The target is the sulfur reduction protein DsrE from Pseudomonadota.

Target sequence: MRLCLLINPTDHWQHAVKYAHQLAMATEDKHQLIGVFFYGTAANIITDSQEQSKWQSLAKTPLYICRTMMDDFKLSDESLEQAFTVIGMAPWIGLMEQADRIVEII

Starting antibody Fv, with heavy and light chains each numbered sequentially: VH: QVQLVQSGAEVKKPGSSVKVSCKASGGSFINSATSWVRQAPGQGLEWMGGIIPIFGAINYAQKFQGRVTITADESTSTAYMELSSLRSEDTAVYYCARTRPRKYFGAFPYWGRGTLVTVSS VL: DIQMTQSPSTLSASVGDRVTITCRASEGIYSELAWYQQKPGKAPKLLIYKASYLESGVPSRFSGSRSGTEFTLTISSLQPDDFATYYCQQSVDFPFTFGGGTKVEIK

The two are predicted to dock like this:
């Protein structure tokens, strides 16, 4: 099963991102995790080097940050690690539509 | 290693269509994006559009909207680009290029050798 | 569309020279930029991805860097195999776009 995780927090973004990381670690070996998508305030992972380092352990899983959120929040990618890819809305939608299942984490 | 084999050179008349094929071997065909990039004689590179085979066409450059169709056949691991209503300005080498499967899709480590399409009356 | 302005268009150099090629994006693209080398009659070859990461098998004399929306490809000591045309390409949004190219010629 081709699975992707959409992280779209409704409250503290750190809680959603940490929970999503635990879920990704638990599912990466059992399912084909084709991507993790950092939307809304989850784009703030770019400011947290410790959290980024945890996510880099998912060597087979692409990590995407929405360009629109980075633009809207005026986020700099100076601290962004190589594992993360910034993409705009058109490729964002195209990549998410590849999944058999999308699990939204709020 | 991914290898891309493109169909042979074609000579076409204005107003006709051309369909170029790009057969992939090695690596996962359905999990990587294929882009089509053309290069007119003595000119630079121009992205035309792309496809992820399991989903279908993911986008076309606005310049080619209505004239280009990009498709894929999973059973043969082949991507296709069809360009209609050809004009002399469409004379170019047409490349297919692919990303690594399940990896960063923004750069193309794999390229076909190109297909020369000549449009002349 | 995001326009990529590449300079110079042509550059004459000798073996052993340090060569610098620049590419400027018309808007912020973060580090989502690749560099390609192309020789006559051949397909482009990926050199650098994400502005600064060297593709496997590419000689270490090639390097990439970024300052804001300006990107630089450097060849520290030009070799005979390096006479070619170089292109940058952004991948932050569709359509993907290339710079106009820089031809590196023998002086």
């Amino acid at each position: 099963m081709r699975l992707c995780l959409l992280i779209n927090p409704t409250d503290h973004w750190q809680h959603a991102v940490k929970y999503a990381h635990q879920l990704a670690m638990a599912t990466e070996d059992k399912h084909q995790l084709i991507g993790v998508f950092f939307y809304g305030t989850a784009a703030n992972i770019i400011t947290d080097s410790q959290e980024q380092s945890k996510w880099q352990s998912l060597a087979k899983t692409p990590l995407y940050i929405c360009r629109t959120m980075m633009d809207d929040f005026k986020l700099s990618d100076e601290s962004l690690e190589q594992a993360f890819t910034v993409i705009g809305m058109a490729p964002w939608i195209g990549l998410m539509e590849q999944a058999d299942r999308i699990v939204e984490i709020i | 290693q991914v290898q891309l084999v493109q169909s042979g050179a074609e000579v076409k008349k204005p107003g006709s269509s051309v369909k170029v094929s790009c057969k992939a071997s090695g690596g996962s065909f359905i999990n990587s994006a294929t882009s089509w990039v053309r290069q007119a004689p003595g000119q630079g590179l121009e992205w035309m559009g792309g496809i992820i085979p399991i989903f279908g066409a993911i986008n076309y450059a606005q310049k080619f909207q209505g004239r280009v169709t990009i498709t894929a056949d999973e059973s043969t691991s082949t991507a296709y680009m069809e360009l209609s209503s050809l004009r002399s300005e469409d004379t170019a080498v047409y490349y297919c290029a692919r990303t690594r499967p399940r990896k960063y899709f923004g750069a193309f480590p794999y390229w076909g050798r190109g297909t020369l399409v000549t449009v002349s009356s | 569309d995001i326009q990529m302005t590449q300079s110079p268009s042509t550059l004459s150099a000798s073996v052993g020279d340090r060569v610098t090629i620049t590419c400027r994006a018309s808007e912020g693209i973060y580090s989502e930029l690749a560099w390609y080398q192309q020789k006559p009659g051949k397909a482009p070859k990926l050199l650098i991805y994400k502005a600064s990461y060297l593709e496997s098998g590419v000689p270490s004399r090639f390097s990439g860097s970024r300052s804001g929306t300006e990107f630089t490809l450097t060849i520290s000591s030009l070799q005979p195999d390096d006479f070619a045309t170089y292109y940058c390409q952004q991948s932050v949004d569709f359509p993907f776009t290339f710079g106009g190219g820089t031809k590196v010629e023998i002086k």

Nothing here is measured in a lab; every structure and outcome is a computed prediction.

In the first candidate, heavy F55Y and heavy K103P render the binder more potent, by prediction, than the starting design. Heavy F55, in CDR-H2, has no steady contact, whereas the tyrosine lies against the target's R2, I34 and Q98. In CDR-H3, position 103 only grazes the target as either residue, but neighboring heavy R102 now reaches target P62. The tyrosine may add useful surface and the proline may stiffen the loop, though their effects cannot be separated. Both changes carry forward into the current lead.

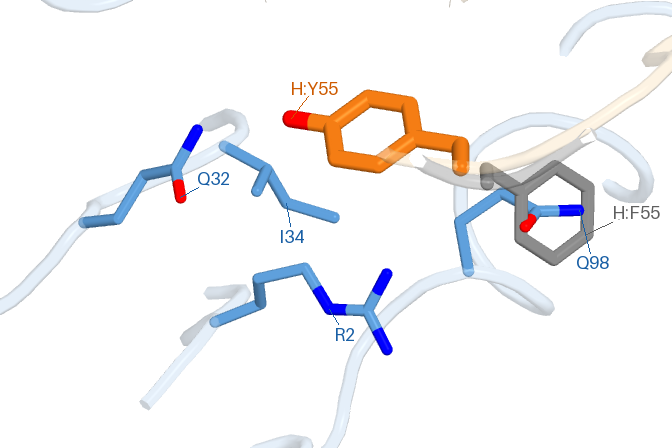
Heavy F55Y near target R2, Q32, I34 and Q98, with the old binder laid onto the new pose, the old side chain gray, the new one orange and target residues blue. These views use one predicted model apiece and draw its polar contacts as dashes; the text follows the consensus of the predictions, so the two can differ.

The binder bearing heavy A107N and light F94L is predicted to stick to the target worse than the current lead. Heavy position 107 makes no steady contact either way. Light F94, in CDR-L3, covers the target's A90 and P91, while leucine reaches only P91. A broad ring probably suits this nonpolar patch better. Two other contacts also go, heavy F105 with target L95 and light Y30 with target R67.

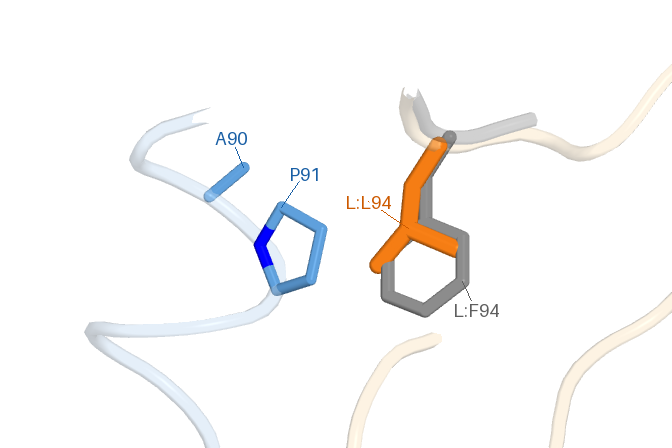
Light F94L beside target A90 and P91.

On a quick computed look, heavy Y55F with heavy R102N seems to hurt binding. Phenylalanine keeps the tyrosine's packing partners and adds target L95. Asparagine at heavy 102 gives up target T61 but hydrogen-bonds to target Y64. Meanwhile heavy Y104 takes over the target's Y64 and L95 from heavy F105. These exchanges offer no clear explanation for the decline, and neither change is kept.

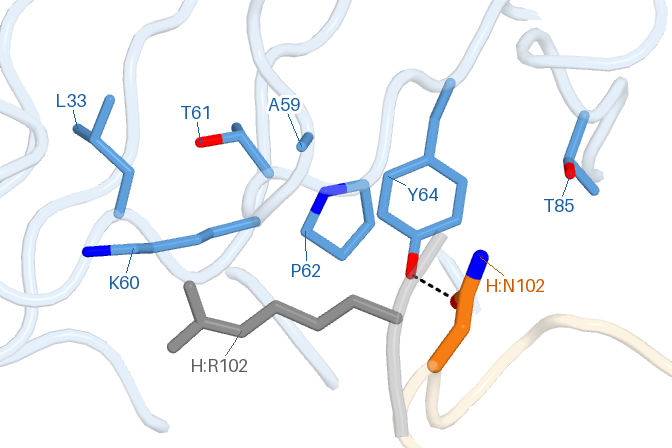
Heavy R102N with target L33, A59 to P62, Y64 and T85.

When light Y30H, Y49T and Y53S are applied, the modelled hold on the target should weaken. Light Y30, in CDR-L1, nestles among the target's R67, M70, D77 and V86 and hydrogen-bonds to both the side chain and backbone of D71. The shorter histidine loses R67 and the backbone bond. At target Q82, light T49 drops a hydrogen bond, while light S53 replaces packing with one. Shrinking three tyrosines plausibly leaves the surface less well filled.

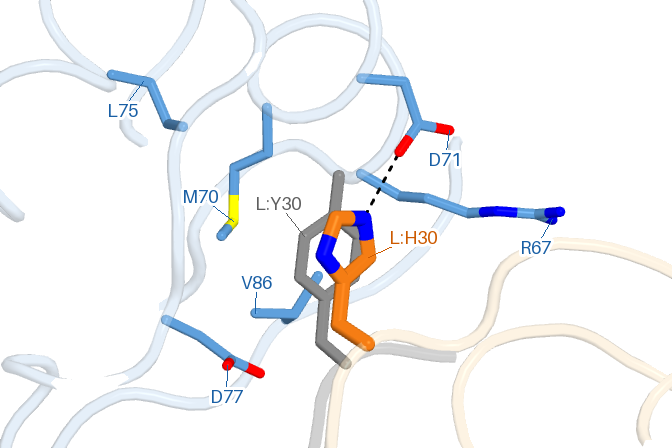
Light Y30H among target R67, M70, D71, L75, D77 and V86.

If the current lead takes heavy N31S, R102N and F105Y, it is expected to bind less strongly. Serine loses the hydrogen bond that heavy N31 makes to target Q32, and heavy N102 only skims the T61 and P62 stretch where arginine rests. Heavy F105 sits against the target's Y64, I87 and L95, but tyrosine settles on P91 instead. Its hydroxyl may be unwelcome in that greasy patch, although all three changes give something up.

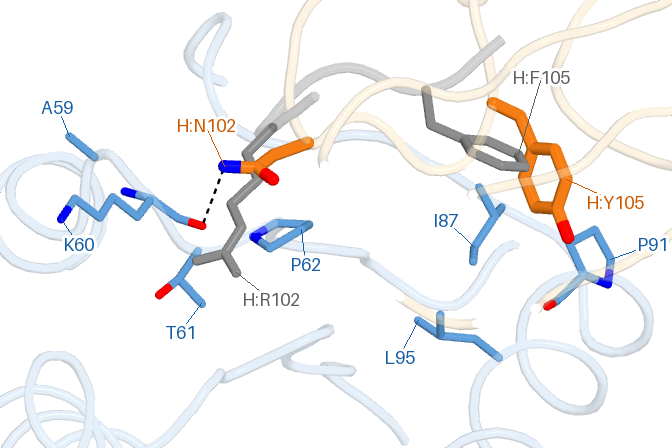
Heavy R102N and F105Y near target A59 to P62, I87, P91 and L95.

Heavy I58T and light E55Q render the binder neither more nor less potent in the prediction. Heavy I58 merely brushes target G94, and neither its replacement nor light position 55 makes steady contact. Both positions probably lie too far out to matter much. The current lead stays.

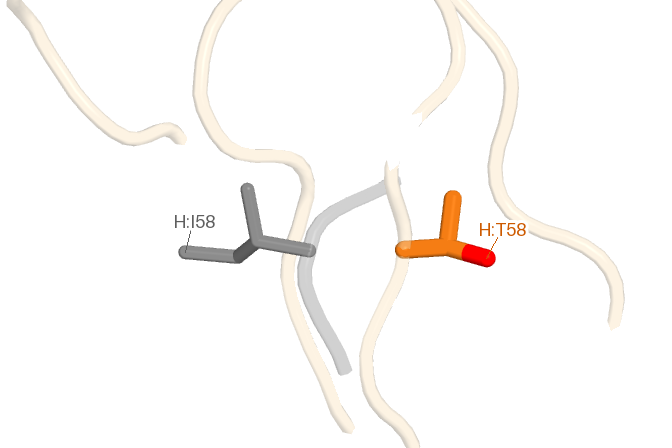
Heavy I58T, with no target residue close enough to draw.

The candidate bearing light Y30F and light K50L is predicted to stick far worse than the current lead. No reliable bound arrangement emerges, so only the old contacts can guide us. Phenylalanine lacks the hydroxyl that light Y30 can offer target D71, and leucine cannot replace the hydrogen bond from light K50 to the backbone of target F84. Removing two polar anchors together is a likely cause.

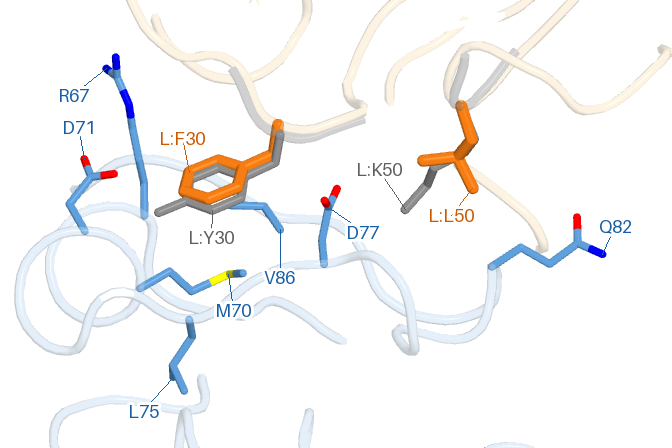
Light Y30F and K50L with target R67, M70, D71, L75, D77, Q82 and V86.

At a glance, light E27D with light S31D seems to hurt predicted binding. The shorter acid at light 27 preserves the salt bridge to target R67. Light S31 hydrogen-bonds to target D77 through both backbone and side chain; aspartate keeps only the backbone bond and puts one negative charge beside another. That repulsion is the more likely culprit.

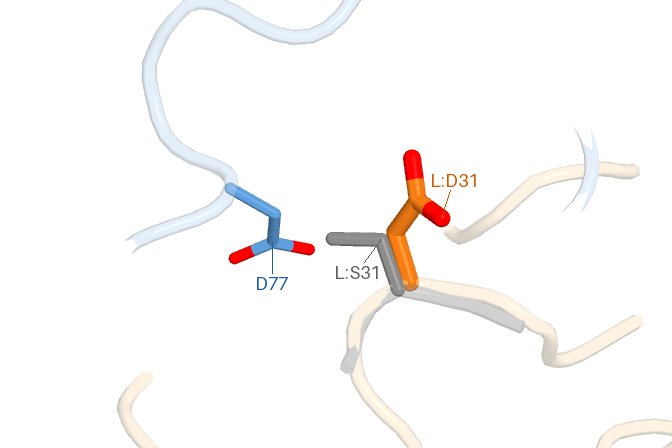
Light S31D beside target D77.

With light S91V and light D93K applied, the computed association should weaken greatly. Light S91 only grazes target V86, and valine makes no steady contact. Light D93 forms a salt bridge with target R67, whereas lysine brings a positive charge up to that arginine. Turning attraction into repulsion probably explains much of the loss.

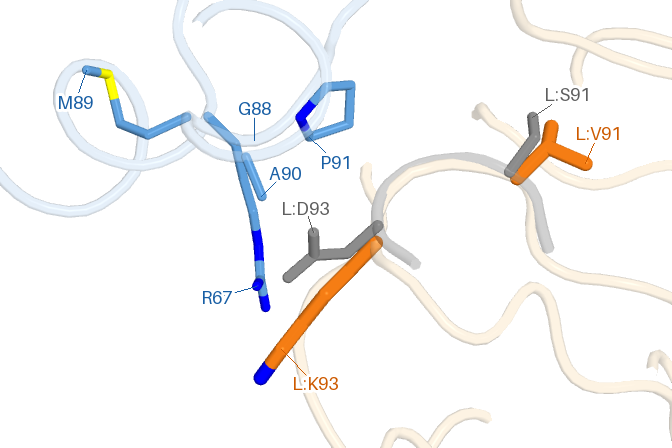
Light D93K and S91V near target R67 and G88 to P91.

If light S31E and light D93S are introduced, the binder is expected to bind far less strongly. Glutamate at light 31 repeats the aspartate's problem, losing a hydrogen bond and crowding target D77 with like charge. Serine at light 93 gives up the salt bridge and hardly reaches target R67. The size of the drop suggests that this salt bridge is valuable in itself, though the two changes are confounded.

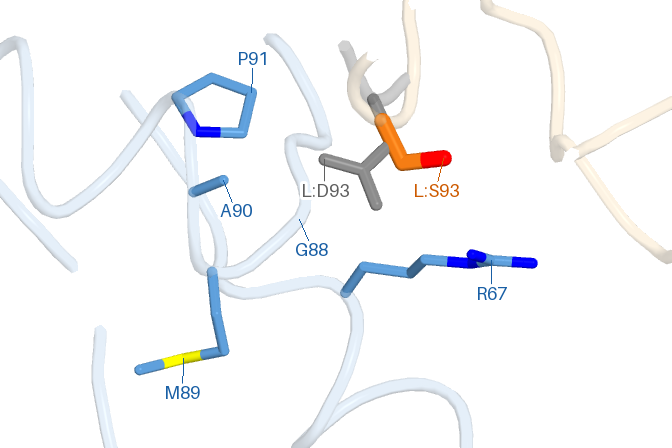
Light D93S near target R67 and G88 to P91.

Heavy G56S and light Y49N leave the binder's predicted potency about the same. Heavy 56 loses a faint touch on target Q98, which heavy A57 picks up. Light N49 loses the tyrosine's hydrogen bond to target Q82, while light K50 gains one to that residue's backbone. The light Y49 bond therefore looks dispensable, perhaps because a neighbor compensates. Neither change carries forward.

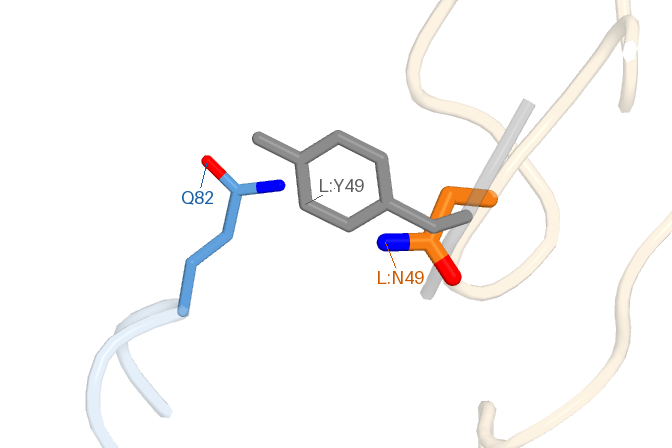
Light Y49N beside target Q82.

The binder bearing heavy N31Y and heavy F105L is modelled as sticking worse than the current lead. In CDR-H1, tyrosine trades a hydrogen bond to target Q32 for packing against it. Leucine at heavy 105 leaves the target's Y64, I87 and L95 and only brushes T85. Hydrophobicity alone seems insufficient here; in this loop arrangement, the shape of phenylalanine may matter too.

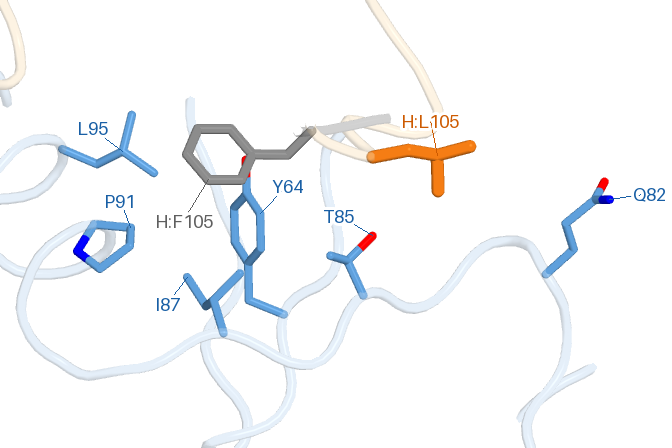
Heavy F105L with target Y64, Q82, T85, I87, P91 and L95.

A quick reading of the prediction for heavy I54V, light G28A and light S31D is that they hurt binding. Heavy V54 loses the backbone hydrogen bond to target R2, while light A28 keeps its own to target R67. Light D31 again sets an acid against target D77. Every candidate with an acid at this position has fallen behind, which points to repulsion, although none tests it alone.

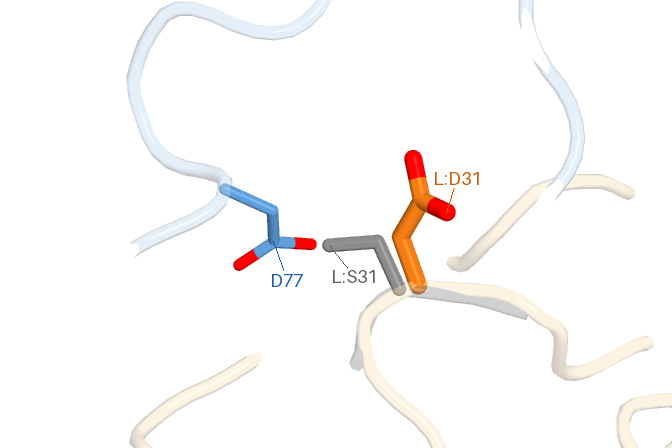
Light S31D next to target D77.

When light Y30L and light S91A are applied, predicted binding should weaken. Leucine still packs against the target's M70, D77 and V86, but loses R67 and both hydrogen bonds to D71. Light A91 gives up only a glancing contact with target V86. Nearby, light E32 loses its packing on target T85 and its bond to the V86 backbone. As with histidine and phenylalanine, the inference is that light 30 needs tyrosine's combination of ring, reach and hydroxyl.

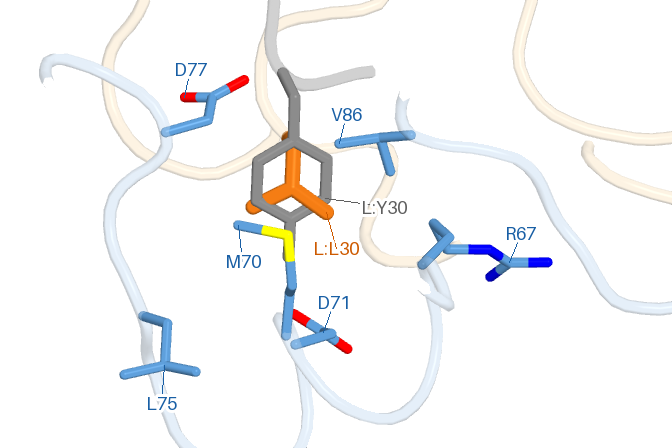
Light Y30L among target R67, M70, D71, L75, D77 and V86.

If the current lead takes heavy G106Q, heavy A107N and light F96W, it is predicted to bind far more strongly. None of the three old residues makes steady contact. Now heavy Q106 lies against target T85 and light W96 against target P91, so the larger side chains appear to fill unused space. Heavy N107 still makes no contact, and its earlier appearance in a weaker candidate leaves its role unclear. Heavy Y55 also shifts, trading its packing on target R2 and Q98 for a backbone hydrogen bond to R2 and contact with Q32. No single change can claim the gain, and all three carry forward into the current lead.

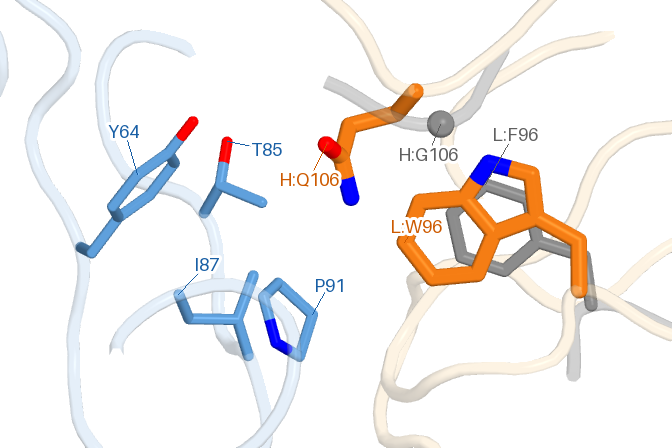
Heavy G106Q and light F96W with target Y64, T85, I87 and P91.

Heavy P103I and light F94V render the binder far less potent, according to the prediction. In the current lead, heavy P103 rests along the target's A59 to P62 loop; isoleucine has no steady contact, and heavy Q106 comes away from target T85. Light V94 scarcely reaches target A90 and P91, echoing the reduced coverage seen with leucine. Heavy F105 regains contacts with the target's Y64, I87 and P91, evidently without making up the loss. The proline may be holding CDR-H3 in a productive shape.

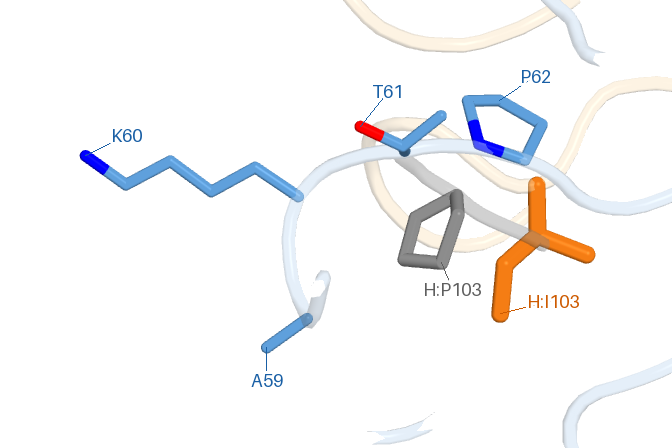
Heavy P103I beside target A59, K60, T61 and P62.

The best design overall combines heavy F55Y, K103P, G106Q and A107N with light F96W. It is predicted to bind far better than the starting design, with a confidently modelled interface.

Final sequences: VH: QVQLVQSGAEVKKPGSSVKVSCKASGGSFINSATSWVRQAPGQGLEWMGGIIPIYGAINYAQKFQGRVTITADESTSTAYMELSSLRSEDTAVYYCARTRPRPYFQNFPYWGRGTLVTVSS VL: DIQMTQSPSTLSASVGDRVTITCRASEGIYSELAWYQQKPGKAPKLLIYKASYLESGVPSRFSGSRSGTEFTLTISSLQPDDFATYYCQQSVDFPWTFGGGTKVEIK

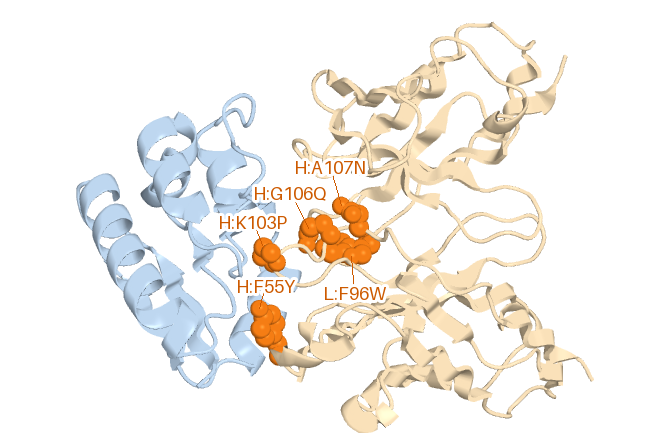
The whole final complex, with the target pale blue, the binder pale orange and side chains that differ from the start shown as orange spheres.

The predictions favor a light chain that matches the target's charges. Target R67 wants acids at light 27 and 93, D71 wants the hydrogen bonds of a tyrosine at light 30, and D77 suits a small neutral donor at light 31, with light R66 supplying a salt bridge. Light E32, K50 and V92 hold the target's backbone from Q82 to G88, while large aromatics at light 94 and 96 cover the A90 and P91 patch.

On the heavy chain, the predictions favor isoleucine at 54 and tyrosine at 55 near target R2 and Q32, proline at 103 against the A59 to P62 loop, and glutamine at 106 reaching T85. Phenylalanine is the safest choice tried at heavy 105, although it makes no steady contact in the final model. Heavy 56 and 58 and light 49 and 55 appear tolerant.

Since every change comes in company, these preferences remain inferences. The predictions argue against an acid at light 31, removing or reversing the charge at light 93, replacing light Y30, shrinking light F94 and giving up heavy P103.